# Fitting a nanobody to a Lactobacillus DUF1659 protein

A leucine near the end of a helix offers a greasy foothold on our target, a DUF1659 domain-containing protein from Lactobacillus. The binder approaching it is a nanobody (VHH). All structures and outcomes here are computed, so each shift in binding is a prediction rather than a measurement.

Target sequence: MNFTLADQSIQYTFKAEKYDKGQMQRSLQNVKLDASPESLVKVGQAISKLQGDELAALTLVQKHNLTLA

Starting nanobody: QVQLQESGGGLVQPGGSLRLSCAASGFTFSDYDMSWVRQAPGEGREWVSDIFSDDGATFYADSVKGRFTIARDNVKNTLYLLMDSLKSDDTAVYYCARLGDPDDYNSPGDVHWGQGTQVTVSS

Co-folded model of the target and the binder:
């Protein structure tokens, strides 16, 4: 039996007073499977700097296929 | 002094292609993560793509994934954005941005911006 990473996505939560309820969420779908969590944090930090919004939370979602080997 | 100069923008039909360039000077280009950002009229800036200096990993906004390619040439100190399958929604001024030191987590790194290059996708 093998677990095989088949897909991953990440949701970033940004805070700024300009947003409804002070927050906005941005998702990246179908993120490269070899992207490390550290790299995905750096992307969120880059978006925060470039758009001027505070990065408040990250949620990484990973889907695995289970196959019989 | 940090300088970023974008070029390669223009008017193109839907479905067309453009290659943007960003000539960098005044810093050690290979040490810095680089980004493309765009701004459509009357809107805030929208992150488009990143390329990291350490491993060359690339990341894209979902709105451009599969159509745009970010690349860097550390010999020529030039950042590229190859844009294919352009849509009217891609109309914007595109800016090259140098991100701050990635090791400085307690102080947001300085972001340096170019002057931008206009991309217009219109029939």
């Amino acid at each position: 039996m093998n677990f095989t990473l088949a897909d991953q996505s990440i949701q970033y939560t940004f805070k700024a007073e300009k947003y409804d309820k002070g927050q906005m969420q941005r998702s990246l779908q179908n993120v490269k499977l070899d992207a490390s969590p550290e790299s995905l944090v750096k992307v969120g930090q880059a978006i925060s700097k470039l758009q001027g919004d505070e990065l408040a939370a990250l949620t990484l979602v990973q889907k695995h296929n289970l196959t019989l080997a | 002094q940090v300088q970023l100069q974008e070029s390669g923008g223009g008017l193109v039909q839907p479905g067309g292609s453009l290659r943007l360039s960003c000539a960098a000077s005044g810093f050690t280009f290979s040490d810095y993560d680089m980004s493309w950002v765009r701004q459509a009229p009357g809107e805030g800036r929208e992150w488009v793509s990143d390329i990291f200096s350490d491993d060359g990993a690339t990341f894209y906004a979902d709105s451009v994934k599969g159509r745009f390619t970010i690349a860097r040439d550390n010999v020529k100190n030039t950042l590229y954005l190859l844009m294919d399958s352009l849509k009217s929604d891609d109309t914007a001024v595109y800016y090259c941005a140098r991100l701050g030191d990635p090791d400085d987590y307690n102080s947001p790194g300085d972001v340096h911006w170019g002057q931008g290059t206009q991309v217009t996708v219109s029939s």

Numbering runs sequentially along each chain, not by an antibody scheme. The target's leucine, Leu50, initially meets the binder's Trp47, Leu99 and Trp113. From the binder's second recognition loop, CDR2, Phe52 and Phe59 reach the same helix around Val43, while binder Asp33 and Asp54 form salt bridges with target Lys42.

## 1. Tryptophan at 107

Tryptophan in place of Ser107, in CDR3, ranks higher than the starting design. Serine has no steady partner, whereas the broad indole lies against target Lys42 and Gln45, and binder Trp47 and Pro108 gain packing too. The added burial probably outweighs the loss of Asp54's salt bridge. This variant becomes the current lead.

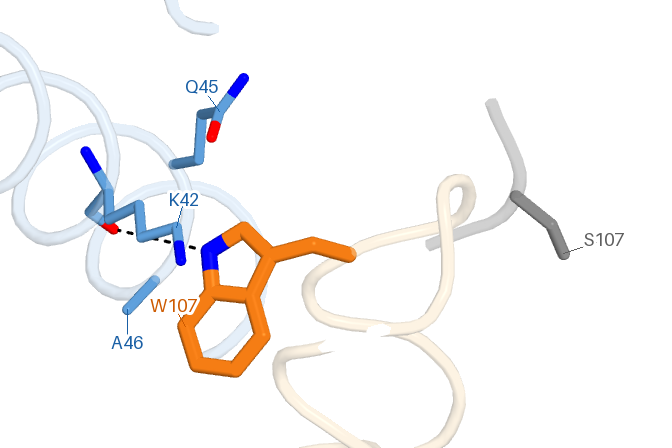
Binder Ser107 (gray, overlaid on the new pose) becomes tryptophan (orange) beside target Lys42, Gln45 and Ala46 (blue). In every panel, a dashed line is a polar contact in that particular model; the description keeps to bonds found in a majority of the models.

## 2. Isoleucine at 59

Isoleucine in place of Phe59, in CDR2, comes out behind in the prediction. The ring covers target Ala35, Leu40 and Val43; isoleucine keeps only Val43 while picking up Leu28. A new salt bridge from binder Asp55 to target Lys32 does not rescue it, suggesting that this hydrophobic patch prefers a flat ring.

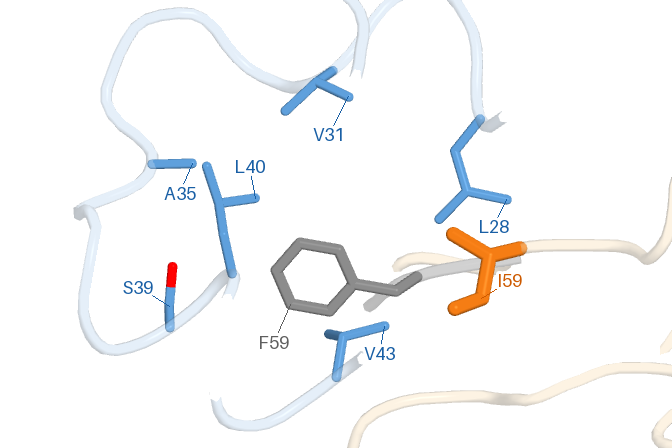
Isoleucine replaces Phe59 near target Leu28, Ala35, Leu40 and Val43.

## 3. Isoleucine at 52

With isoleucine in place of Phe52, the design ranks lower. Phenylalanine spans target Ser39, Lys42 and Val43, but isoleucine makes no lasting contact. Though also hydrophobic, it seems to lack the reach.

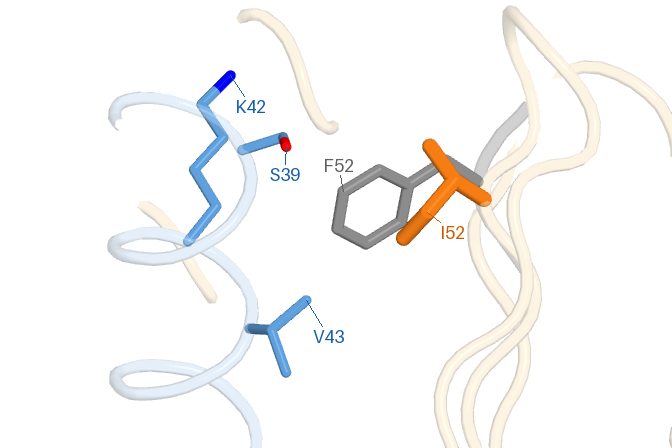
Isoleucine replaces Phe52 opposite target Ser39, Lys42 and Val43.

## 4. Aspartate at 108

Aspartate in place of Pro108, in CDR3, ranks below the current lead. Proline rests on target Gln45 and Lys49, while aspartate only grazes the lysine despite their opposite charges. Binder Trp47 and Trp107 also lose packing, so the disturbance appears to spread.

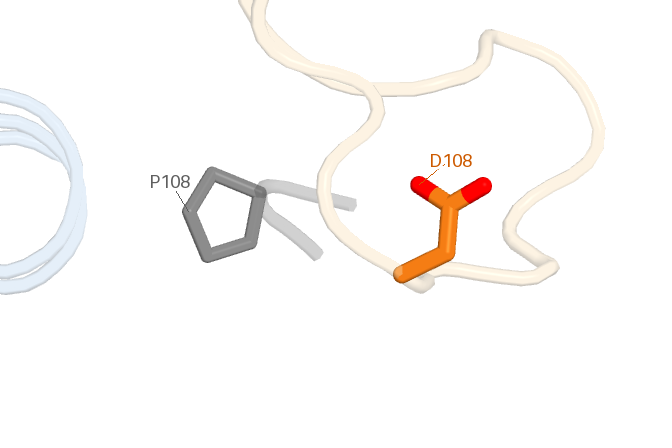
Aspartate replaces Pro108, with the old binder overlaid on the new pose.

## 5. Asparagine at 108

Asparagine in place of Pro108 falls behind in the prediction. Proline's packing gives way to a backbone hydrogen bond with target Lys49, and binder Val111 leaves target Leu50. Since asparagine is neutral, the missing ring is a likelier problem here than charge.

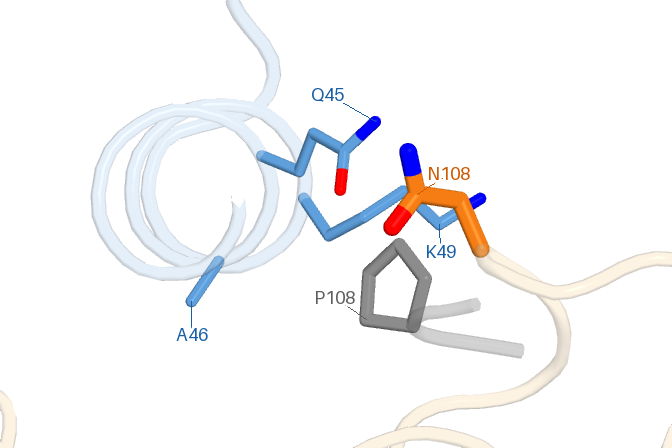
Asparagine replaces Pro108 near target Gln45, Ala46 and Lys49.

## 6. Methionine at 52

Methionine in place of Phe52 ranks lower. It merely brushes target Ser39, Lys42 and Val43, where the ring sits snugly. A slim, flexible chain apparently cannot stand in for an aromatic face.

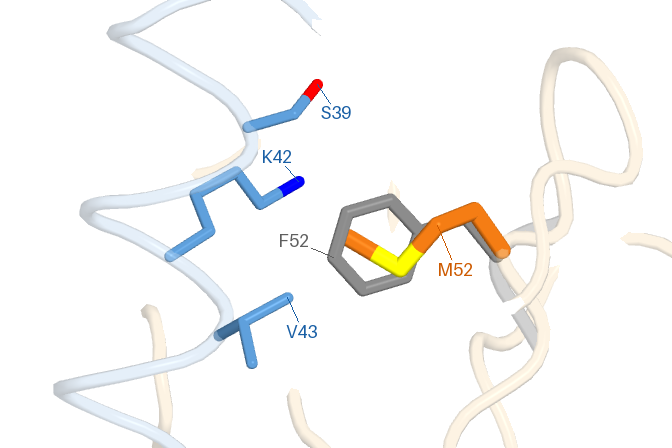
Methionine replaces Phe52 beside target Ser39, Lys42 and Val43.

## 7. Glycine at 52

Glycine in place of Phe52 comes out far behind, and the prediction cannot place the binder reliably. There are no new contacts to interpret, but deleting the side chain presumably leaves target Ser39, Lys42 and Val43 poorly covered.

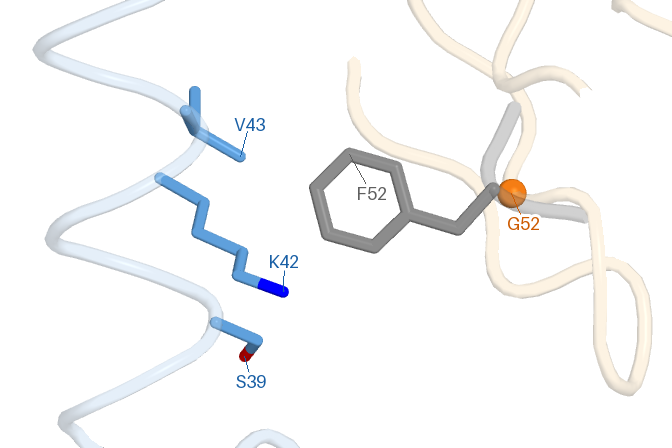
Glycine replaces Phe52, overlaid on the earlier pose near target Ser39, Lys42 and Val43.

## 8. Alanine at 109

Alanine in place of Gly109, in CDR3, ranks far lower. Glycine makes a backbone hydrogen bond with target Lys49, and the variant yields no trustworthy complex. Perhaps there is no room for a methyl group, or the loop needs backbone angles that favor glycine.

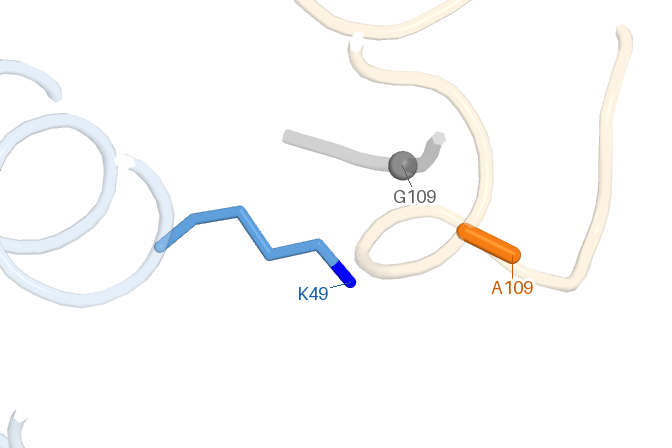
Alanine replaces Gly109, overlaid on the earlier pose near target Lys49.

## 9. Valine at 35

Valine in place of Ser35, in CDR1, drops far down the ranking. Serine only skims target Leu50, yet with valine the binder's placement becomes uncertain. That faint contact does not explain the drop, though a branched side chain might crowd its neighbors.

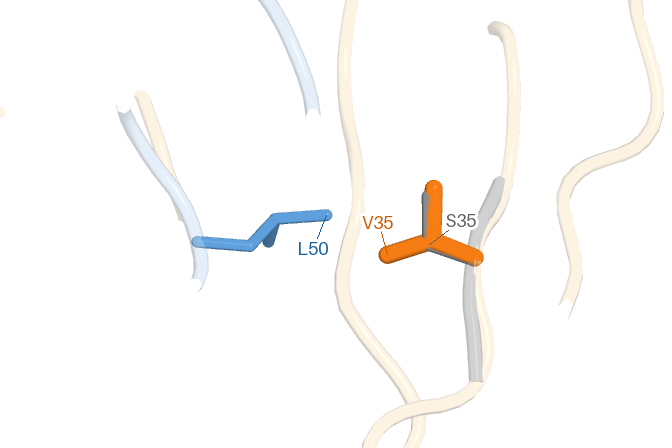
Valine replaces Ser35, overlaid on the earlier pose near target Leu50.

## 10. Serine at 54 and aspartate at 57

Serine in place of Asp54, together with aspartate in place of Ala57, comes out ahead in the prediction. Neither original CDR2 residue holds the target steadily, nor does Ser54. Asp57, however, lies against target Lys32 and forms a salt bridge, despite the like charge of target Asp34 nearby. That pairing is a plausible benefit, but neither change is tested alone. Both carry forward into the current lead.

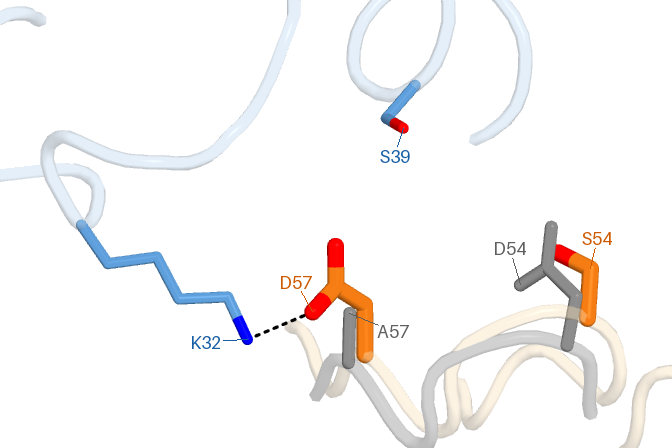
Serine replaces Asp54 and aspartate replaces Ala57, with target Lys32 and Ser39 shown.

## 11. Lysine at 30

Lysine in place of Ser30, in CDR1, ranks about level with the current lead. Neither residue engages the target, which probably explains the indifference. Serine stays.

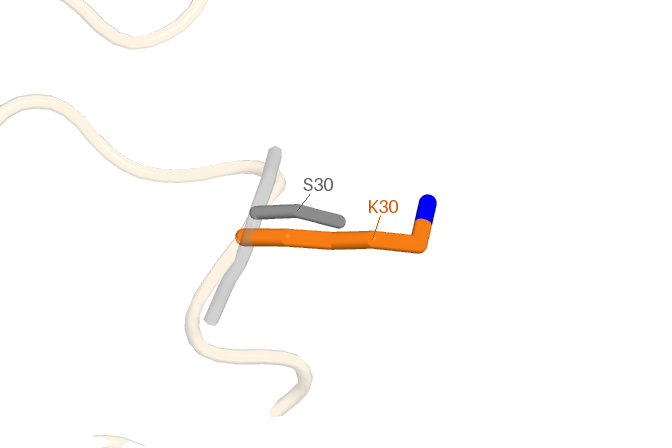
Lysine replaces Ser30, with no target residue close enough to show.

## 12. Aspartate at 107

Aspartate in place of Trp107 comes out far behind in the prediction. Tryptophan leans on target Lys42, but aspartate finds no stable partner, and binder Pro108 loses target Gln45 and Lys49. Binder Val37 also parts from target Leu50. A nearby lysine does not guarantee a salt bridge, and bulk seems more useful here.

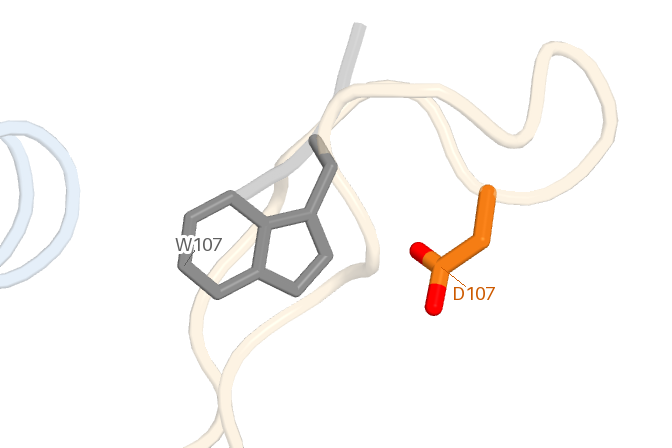
Aspartate replaces Trp107, with the old binder overlaid on the new pose.

## 13. Valine at 99

Valine in place of Leu99, in CDR3, ranks lower. Leucine sits on target Leu50, and valine touches Ala46 and Lys49 as well, so its own contacts do not explain the result. The cost may lie with binder Val111, which loses Leu50.

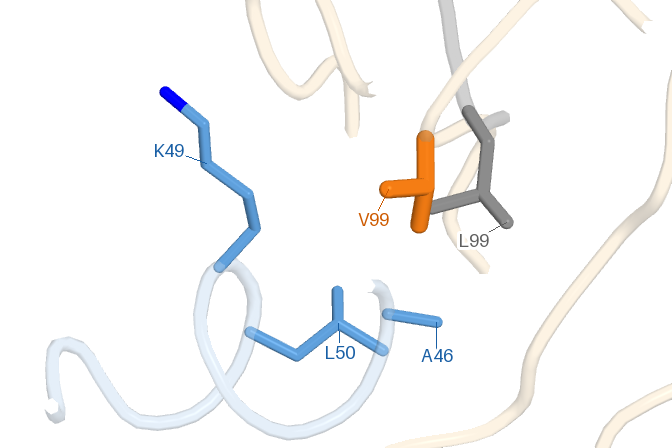
Valine replaces Leu99 beside target Ala46, Lys49 and Leu50.

## 14. Glutamate at 58

Glutamate in place of Thr58, in CDR2, leaves the ranking essentially unchanged. Both only graze target Lys32, so the added charge earns no salt bridge. Binder Trp47 gains a backbone hydrogen bond to target Arg26, to no evident advantage, and threonine stays.

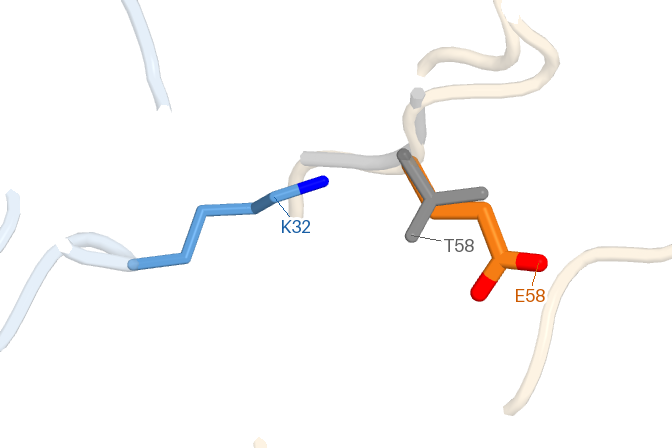
Glutamate replaces Thr58 near target Lys32.

## 15. Arginine at 108

Arginine in place of Pro108 comes out behind in the prediction. It and binder Trp107 gain backbone hydrogen bonds with target Lys49, but proline's packing on Gln45 and Lys49 disappears. Negative, neutral and positive replacements all trail, pointing to proline's shape or rigidity.

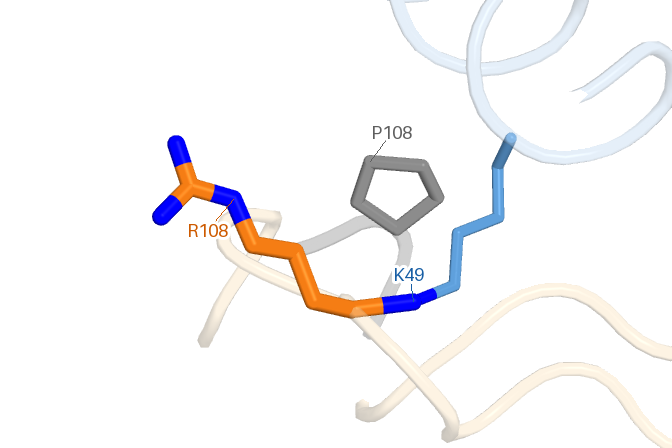
Arginine replaces Pro108 near target Lys49, with the old binder overlaid on the new pose.

## 16. Glycine at 106

Glycine in place of Asn106, in CDR3, ranks higher and becomes the current lead. Asparagine has no steady contact and glycine just brushes target Gln45, so the benefit looks indirect. Binder Tyr105 gains a backbone hydrogen bond to Gln45, Trp107 trades target Lys42 for Leu55, and binder Ser35 settles against target Leu50. Glycine's flexibility may let the loop seat itself better.

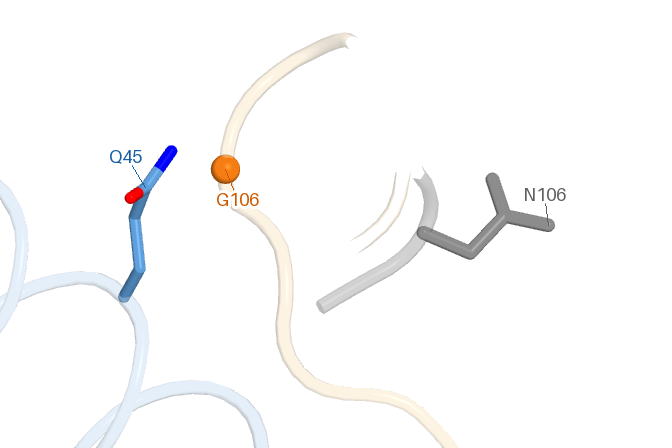
Glycine replaces Asn106 near target Gln45, with the old binder overlaid on the new pose.

## 17. Methionine at 52

Methionine in place of Phe52, now in the updated lead, ranks far lower. It keeps target Ser39 but gives up Lys42 and Val43. Despite some gains elsewhere, binder Thr58 and Phe59 lose target Lys32, and binder Ser35 loses target Leu50. The ring may help position the surrounding interface.

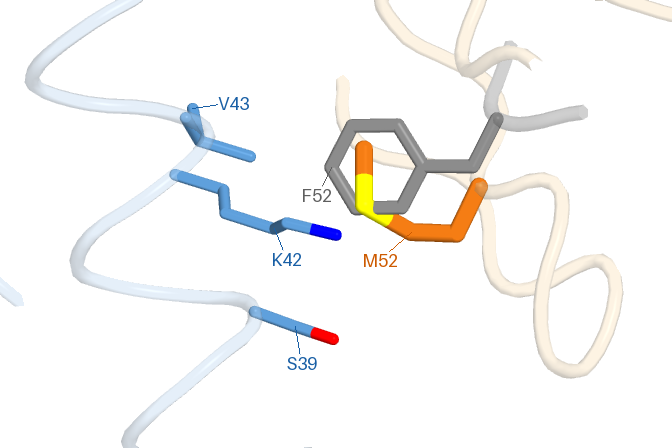
Methionine replaces Phe52 opposite target Ser39, Lys42 and Val43.

## 18. Asparagine at 52 and tyrosine at 58

Asparagine in place of Phe52, with tyrosine in place of Thr58, comes out far behind in the prediction. Asn52 offers a hydrogen bond to target Ser39 instead of the ring's packing, while Tyr58 lacks threonine's backbone hydrogen bond to target Lys32. The effects cannot be separated, though the result agrees with every other replacement of Phe52.

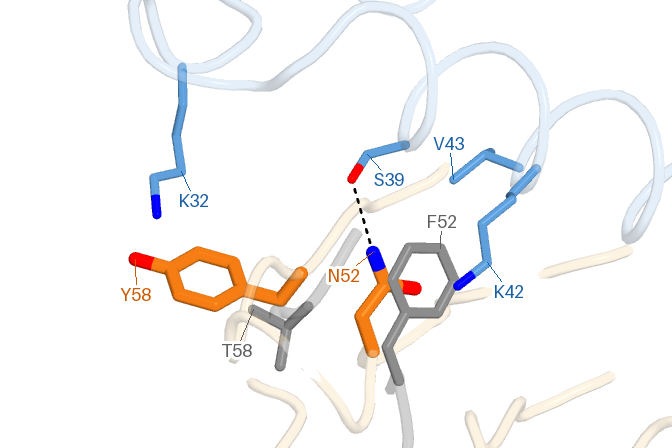
Asparagine replaces Phe52 and tyrosine replaces Thr58 near target Lys32, Ser39, Lys42 and Val43.

## The resulting design

The best design is variant 16, carrying Ser54, Asp57, Gly106 and Trp107. It ranks far higher than the start, and its interface is predicted with confidence.

Final sequence: QVQLQESGGGLVQPGGSLRLSCAASGFTFSDYDMSWVRQAPGEGREWVSDIFSSDGDTFYADSVKGRFTIARDNVKNTLYLLMDSLKSDDTAVYYCARLGDPDDYGWPGDVHWGQGTQVTVSS

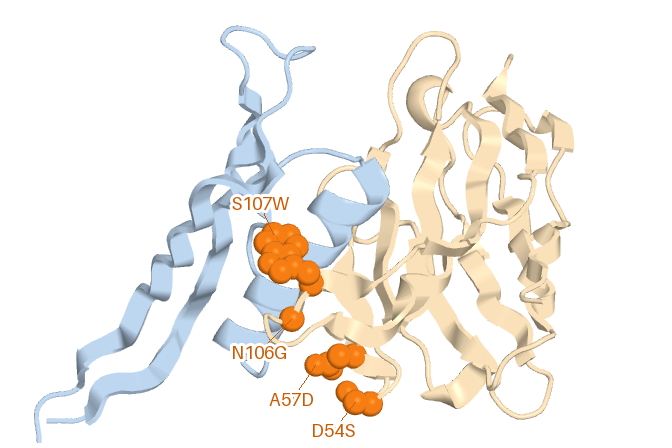
The final complex shows the target in pale blue, the binder in pale orange and the changed side chains as orange spheres.

## What this target wants

The predictions favor broad nonpolar coverage of the target helix. On the binder, that means phenylalanines at 52 and 59 around target Val43, tryptophan at 107 and proline at 108 around target Gln45, and leucine at 99 against target Leu50. The framework's Val37, Trp47 and Trp113 extend this surface, though none is varied.

At the edges, binder Asp33 pairs with target Lys42, and Asp57, favored together with Ser54, pairs with target Lys32. The predictions also prefer small residues at binder positions 35 (serine), 106 and 109 (both glycine).

They disfavor trading the binder's interface rings for aliphatic or polar side chains, shortening Leu99, or enlarging Ser35 or Gly109. Adding a charge that finds no partner, as at 30 or 58, brings no predicted gain.